Student: The target is DNA ligase (ATP) from Paenibacillus: MKIKNFKTIDAIILGYRTEPQFGLVLGLHFKTVRYKPVGIVEFGFRVDDKRAFLEIAKQIQTRIDKKTYWIEPMLCCQIQYLERTDQHQLRTTIFKGFLFDKDPENCYWTY

The starting nanobody is: QVQLVESGGGLVQAGGSLRLSCAASGLTSSIKEMGWFRQAPGKEREFVAAINSKRLTLYADSVKGRFTISRDNSKNTQYLQMNSLKPEDTAVYYCAAGRRGLGMRLSDYDYWGQGTQVTVSS

Backbone model:
Amino acid sequence: MKIKNFKTIDAIILGYRTEPQFGLVLGLHFKTVRYKPVGIVEFGFRVDDKRAFLEIAKQIQTRIDKKTYWIEPMLCCQIQYLERTDQHQLRTTIFKGFLFDKDPENCYWTY
Amino acid sequence: QVQLVESGGGLVQAGGSLRLSCAASGLTSSIKEMGWFRQAPGKEREFVAAINSKRLTLYADSVKGRFTISRDNSKNTQYLQMNSLKPEDTAVYYCAAGRRGLGMRLSDYDYWGQGTQVTVSS
Repeated sequence: MKIKNFKTIDAIILGYRTEPQFGLVLGLHFKTVRYKPVGIVEFGFRVDDKRAFLEIAKQIQTRIDKKTYWIEPMLCCQIQYLERTDQHQLRTTIFKGFLFDKDPENCYWTY
Repeated sequence: QVQLVESGGGLVQAGGSLRLSCAASGLTSSIKEMGWFRQAPGKEREFVAAINSKRLTLYADSVKGRFTISRDNSKNTQYLQMNSLKPEDTAVYYCAAGRRGLGMRLSDYDYWGQGTQVTVSS
């Protein structure tokens, strides 16, 4: 039985959704585009992660657009993912934890 | 090594206010969050409030809307403004500091003060 090889990346939290299930909208910087959405992570949250995040996110909410609650992009998280698409999206994402020490300006799409 | 020193506790009537302070000294560059816990006689120490290095805040449900945590520009001192105090707020209040940046549990905090008594009379 083969074990799938997940990769890791540090991403910016651009926003969140609560329906149909809780998820974080992930962002990364590219050479010519900053804060580009690169996917949503919906799995890997501990109970305390979700509760604490929602308490914090309310304090930095900027707008709501089509069921996405956008926030100031000042929080980062570590993400595991299985693959990247040709449209620069991360697939099969797993939340691994918040990175409060990480500067959002340093979250780049690595090739 | 980090040392935490609380001040501002005391006796106050129900409905009154107190402001607690906690000053941190020592190797404080690793601190990513500061917070308050409290312990009433015969009860377990419980989370009250926290503020992280990004100035984002967490509160226990029992104190939301009544207590406000803040930190000054030096980030070595935090304050807990306690308004609309109730007898059930009576406890020893402990300043705590941690390195994780987002914590509501005792295990998220590495450094502790000696505690300051807050007593709210009817």

Tutor: All structures and outcomes here are computed predictions about the interface, not measurements.

Student: What does G101S, in the binder's CDR3, do?

Tutor: It gives a much poorer predicted binder. Gly101 only grazes the target's Phe100. Serine adds a small polar side chain, but the variant cannot be placed reliably, so contacts don't explain the drop.

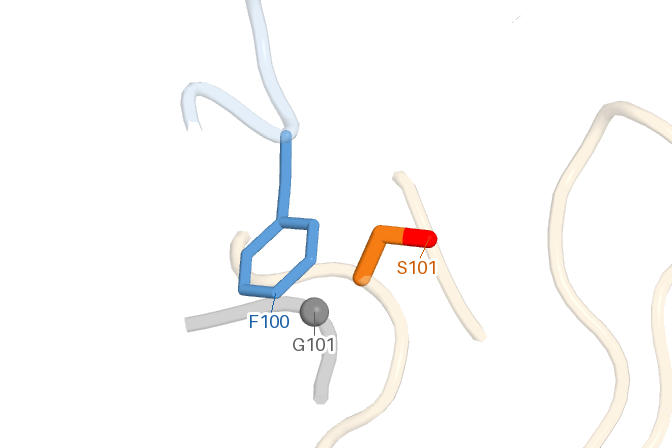
G101S beside the target's Phe100, with old side chains gray, new ones orange and target residues blue. Only one of the repeated predictions is pictured each time, with dashes for its possible hydrogen bonds; the text follows the consensus of the predictions, so the two can differ.

Student: And L102I, next door?

Tutor: That is a poorer predicted binder. Leu102 rests against the target's hydrophobic Ala52, Ile56, Phe98 and Phe100. Isoleucine is similarly greasy but branches nearer the backbone, so shape may matter, though its pose is uncertain.

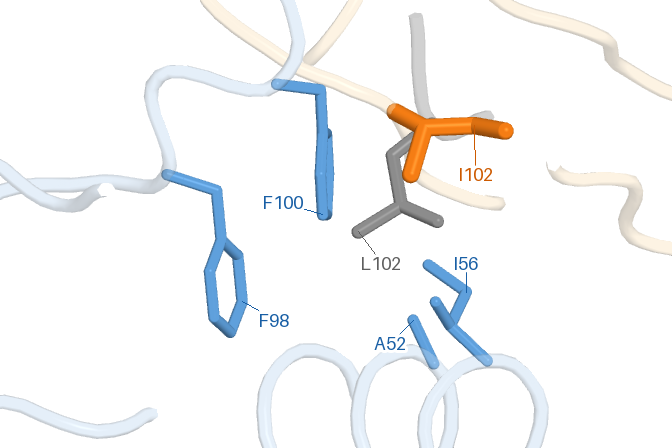
L102I with the target's Ala52, Ile56, Phe98 and Phe100.

Student: What about L56D in CDR2?

Tutor: The predicted binder is far poorer. Leu56 leans on the target's Ile56, and no dependable pose emerges with aspartate. A short, charged side chain probably cannot replace that hydrophobic contact.

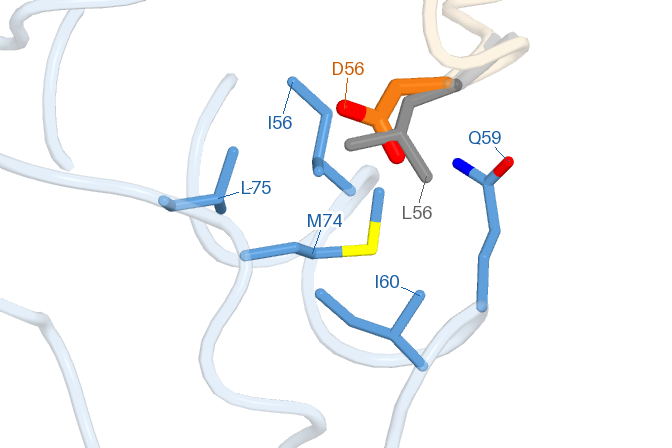
L56D laid onto the earlier pose, near the target's Ile56, Ile60, Met74 and Leu75.

Student: How does N52T fare in that loop?

Tutor: It makes a poorer predicted binder. Asn52 brushes the target's Ile56 and Phe100. Where threonine would sit is unclear, leaving the loss unexplained.

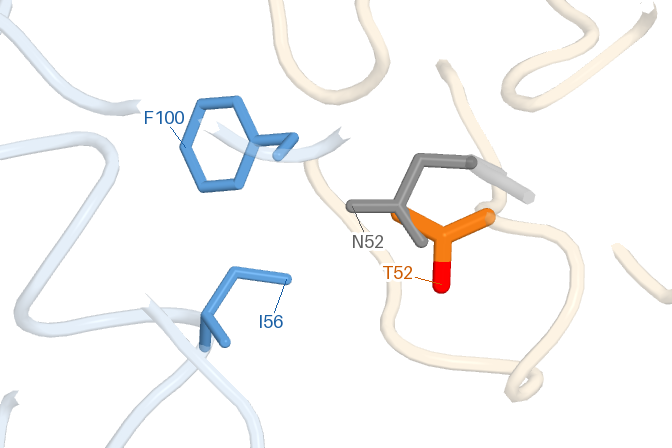
N52T with the target's Ile56 and Phe100.

Student: Suppose K54R, L58S and R105K come together?

Tutor: They yield a poorer predicted binder, with no trustworthy pose. In the template, Lys54 touches the target's Met74, Leu58 lies against its Ala52, Glu55 and Ile56, and Arg105 forms a salt bridge with its Asp48. Losing leucine's bulk may hurt, but the mutations aren't separated.

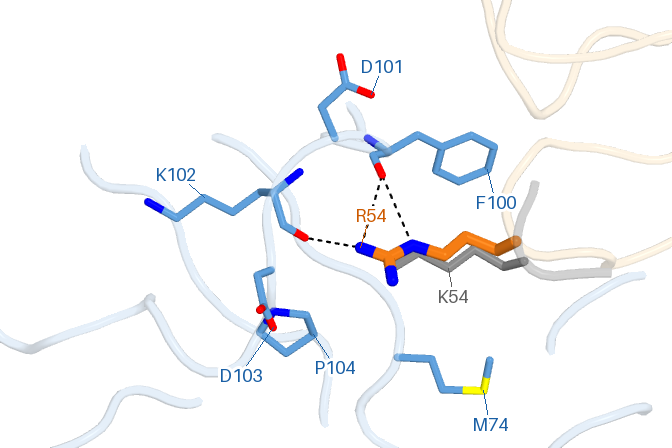
K54R near the target's Met74 and Phe100 through Pro104.

Student: And T57S with G101F?

Tutor: Again the predicted binder is poorer. Thr57 hydrogen-bonds to the target's Gln59, while Gly101 skims its Phe100. Serine keeps a hydroxyl and phenylalanine adds a large ring, but without a reliable structure neither can be singled out.

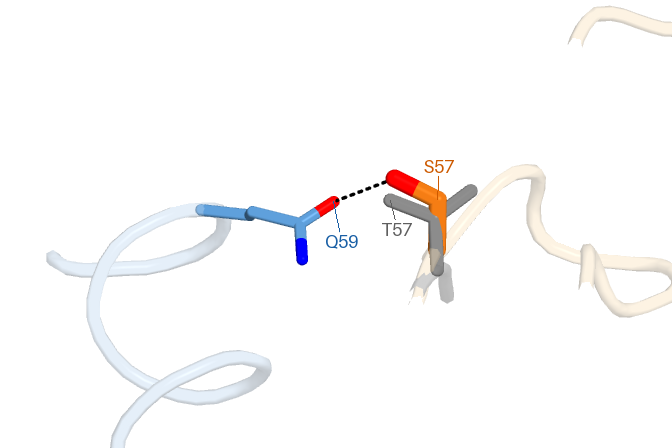
T57S beside the target's Gln59.

Student: What comes of L56M, G101E and L102K?

Tutor: A far poorer predicted binder, of uncertain pose. Methionine replaces the leucine touching the target's Ile56, and charges replace the residues beside its Phe100. Lysine plausibly suits Leu102's hydrophobic surroundings badly, though any of these mutations could contribute.

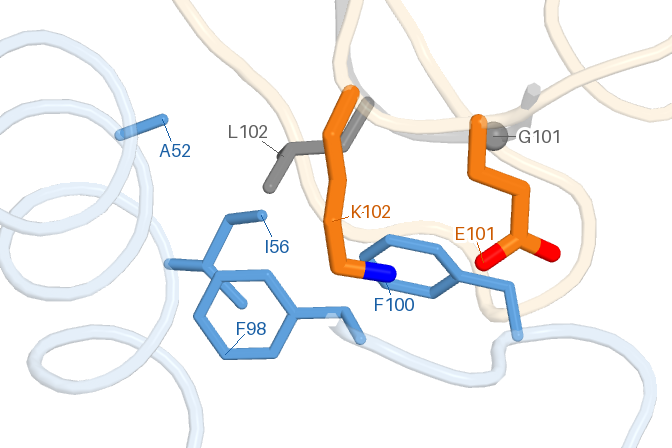
L102K and G101E laid onto the earlier pose, with the target's Ala52, Ile56, Phe98 and Phe100.

Student: How about N52I with M104L?

Tutor: This pair makes a better predicted binder and becomes the template. Ile52 packs against the target's Ile56 and Phe100, which asparagine hardly reaches. In CDR3, Met104 grazes the target's Arg51, whereas Leu104 settles on its Glu55 and Ile56. Fuller hydrophobic packing probably helps, though neither mutation is tested alone.

The binder also shifts. Ser53 and Arg55 now hydrogen-bond to the target's backbone at Phe100 and Lys102, respectively, and Leu56 moves from the target's Ile56 to its Ile60.

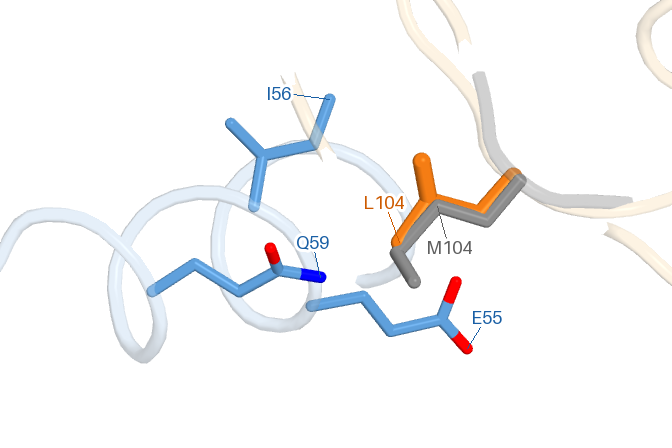
M104L with the target's Glu55, Ile56 and Gln59, the old binder laid onto the new pose.

Student: What do R55Y, L102Y and G103Y do to that template?

Tutor: They leave a poorer predicted binder. Tyr55 lies along the target's loop from Asp101 to Pro104 but lacks arginine's hydrogen bond. Tyr103 reaches the target's Asp48 and Ala52, while Tyr102 loses leucine's contacts with its Phe53, Ile56 and Phe98. The binder's Lys32 also loses its salt bridge. Together, the rings may be too bulky.

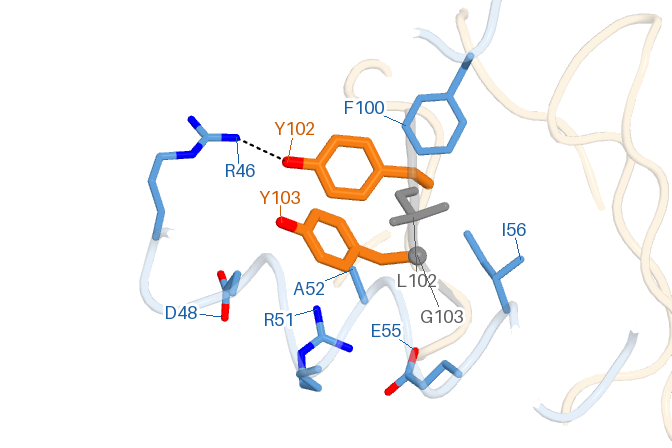
L102Y and G103Y with the target's Asp48, Ala52, Ile56 and Phe100.

Student: And R100S with L106P, both in CDR3?

Tutor: The predicted binder is about equally good, and the template stays. Arg100's salt bridge to the target's Asp48 gives way to serine's faint contact with its Phe100, suggesting that bridge is dispensable. Neither leucine nor proline at 106 steadily touches the target.

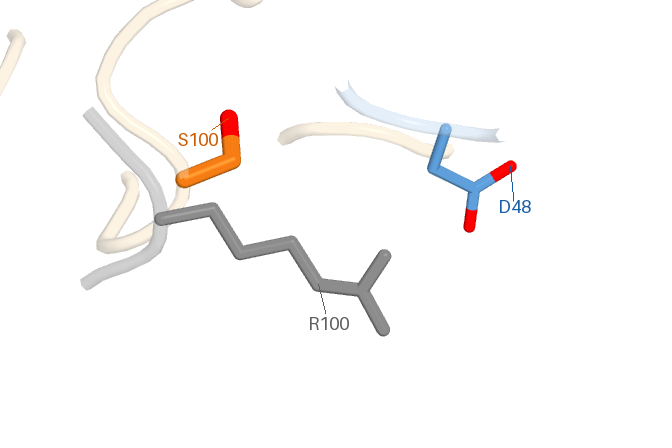
R100S with the target's Asp48.

Student: What happens with L56H and L58I?

Tutor: The result is a much poorer predicted binder. Leu56 nestles among the target's Ile60, Met74 and Leu75; histidine keeps only Met74 of these and adds Glu72. Leu58 touches the target's Ile56 and Gln59, isoleucine only Gln59. The binder's Lys32 and Ser53 also lose contacts with the target's Phe100. Reduced hydrophobic packing is a likely cause.

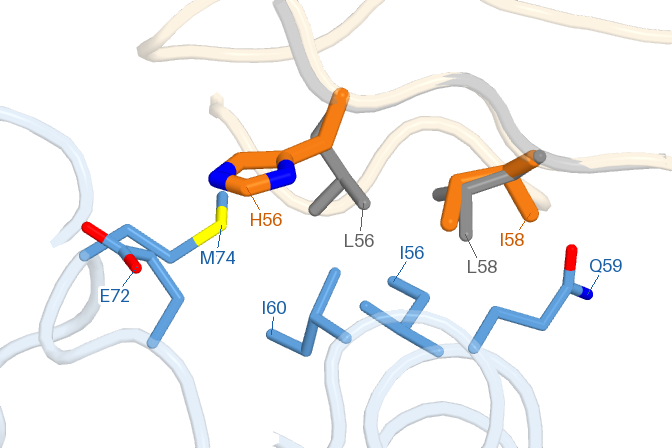
L56H and L58I with the target's Ile56, Gln59, Ile60, Glu72 and Met74, the old binder laid onto the new pose.

Student: What about R55G alone?

Tutor: It is a poorer predicted binder. Arg55 lies against the target's Met74 and Pro104 and bonds to its Lys102 backbone. Glycine makes no lasting contact and the binder shifts, so a long side chain here may help anchor CDR2.

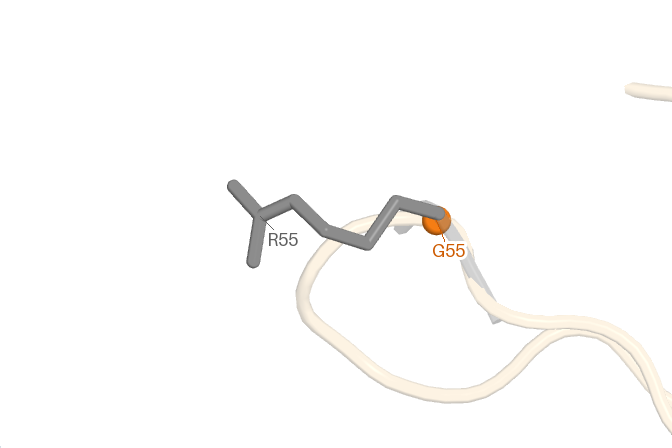
R55G, the old binder laid onto the new pose, with no target residue near enough to draw.

Student: And L56N with L58F?

Tutor: Those give a poorer predicted binder too. Phe58 preserves leucine's contacts with the target's Ile56 and Gln59, but Asn56 retains only its Met74, losing Ile60 and Leu75. The binder's Arg55 also loses its hydrogen bond. Polar asparagine is the likelier cause, though it isn't isolated.

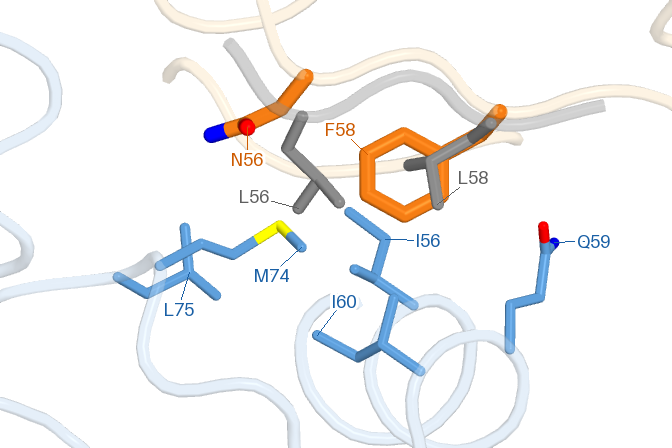
L58F and L56N with the target's Ile56, Gln59, Ile60, Met74 and Leu75.

Student: How does G101R turn out?

Tutor: It is a better predicted binder and is carried forward. Where glycine just brushes the target's Phe100, arginine forms a salt bridge with its Asp48, despite the like charge of its Arg51 nearby. CDR2's hydrogen bonds rearrange too: Ser53 switches to the target's Met74 backbone, Lys54 pairs backbones with its Phe100, and Arg55 releases its Lys102. Reach and positive charge may distinguish arginine from serine here, although serine's trial uses the starting template.

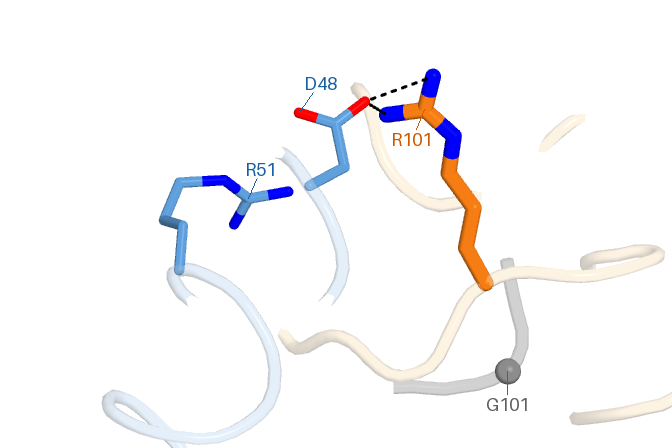
G101R with the target's Asp48 and Arg51, the old binder laid onto the new pose.

Student: What does L56I do?

Tutor: It produces a far poorer predicted binder. Leu56 fits against the target's Ile60, Met74 and Leu75, while the isoleucine variant has no convincing placement. Hydrophobicity alone seems insufficient, and leucine's shape probably counts.

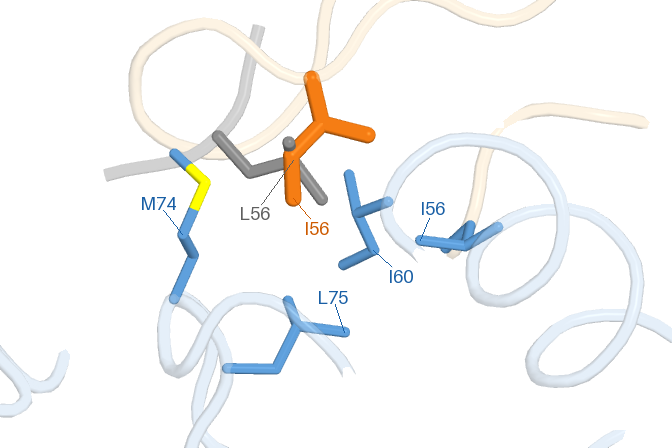
L56I with the target's Ile56, Ile60, Met74 and Leu75.

Student: And K32R, K54P and G103S, one in each CDR?

Tutor: The combination is a poorer predicted binder. Arg32 trades packing on the target's Phe100 for a salt bridge with its Asp101. Ser103 loses glycine's light touch on the target's Ala52 and Ile56. Pro54 loses the backbone hydrogen bond to the target's Phe100, perhaps because proline has no amide hydrogen. Each mutation's share is unknown.

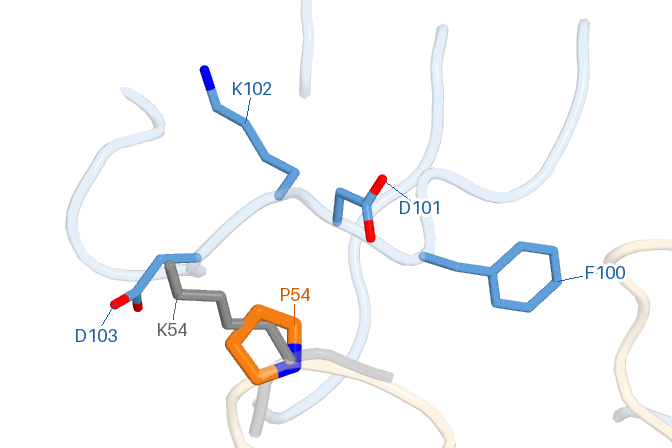
K54P with the target's Phe100, Asp101, Lys102 and Asp103.

Student: What about R55K, R100G and S107R?

Tutor: They make a better predicted binder, which becomes the template. Lys55 preserves arginine's packing on the target's Met74 and Pro104 and its salt bridge to Asp103 there. Binder position 100 stays marginal. Unlike serine, Arg107 reaches the target, pairing with its Asp48, though near its Arg51. Elsewhere, Lys32 regains a salt bridge with the target's Asp101, and the binder's Glu33 and Ile51 meet the target's Phe100 as Leu102 leaves it. The new charge pairs may help, but no mutation earns sole credit.

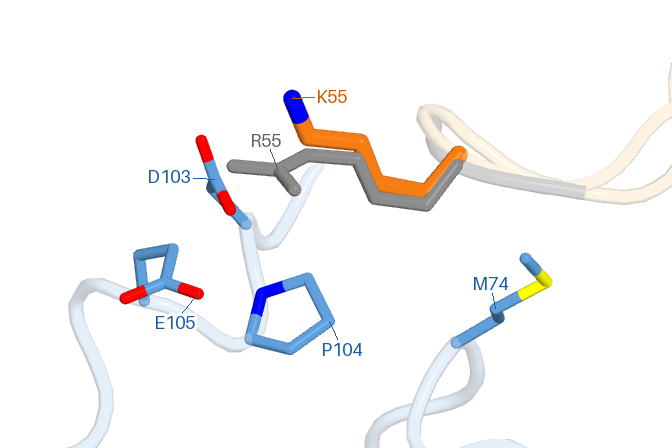
R55K with the target's Met74, Asp103, Pro104 and Glu105.

Student: Which design is best overall?

Tutor: This one, a far better predicted binder than the start, with a confidently modelled interface. It carries N52I, R55K, R100G, G101R, M104L and S107R: QVQLVESGGGLVQAGGSLRLSCAASGLTSSIKEMGWFRQAPGKEREFVAAIISKKLTLYADSVKGRFTISRDNSKNTQYLQMNSLKPEDTAVYYCAAGRGRLGLRLRDYDYWGQGTQVTVSS

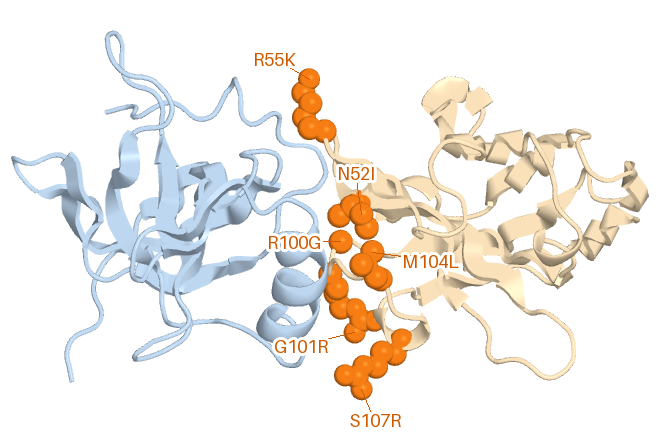
The final complex, with the target pale blue, the binder pale orange and side chains that differ from the start as orange spheres.

Student: So what does this target want from a binder?

Tutor: The predictions favor a closely fitted hydrophobic center: Leu56 against the target's Ile60, Met74 and Leu75, Leu102 against its Phe53, Ile56 and Phe98, and the binder's Ile52, Leu58 and Leu104 around that same Ile56. Alongside, they favor hydrogen bonds from Ser53 and Lys54 to the target's backbone, and long, positive side chains near its acids: Lys32 for Asp101, Lys55 for Asp103, Arg105 for Glu55, and arginine at 101 or 107 for Asp48.

They disfavor replacing Leu56 or Leu102, even with isoleucine, as well as glycine at 55 and serine at 101. Less certainly, since those mutations come in groups, they argue against proline at 54 and bulky rings at 102 and 103.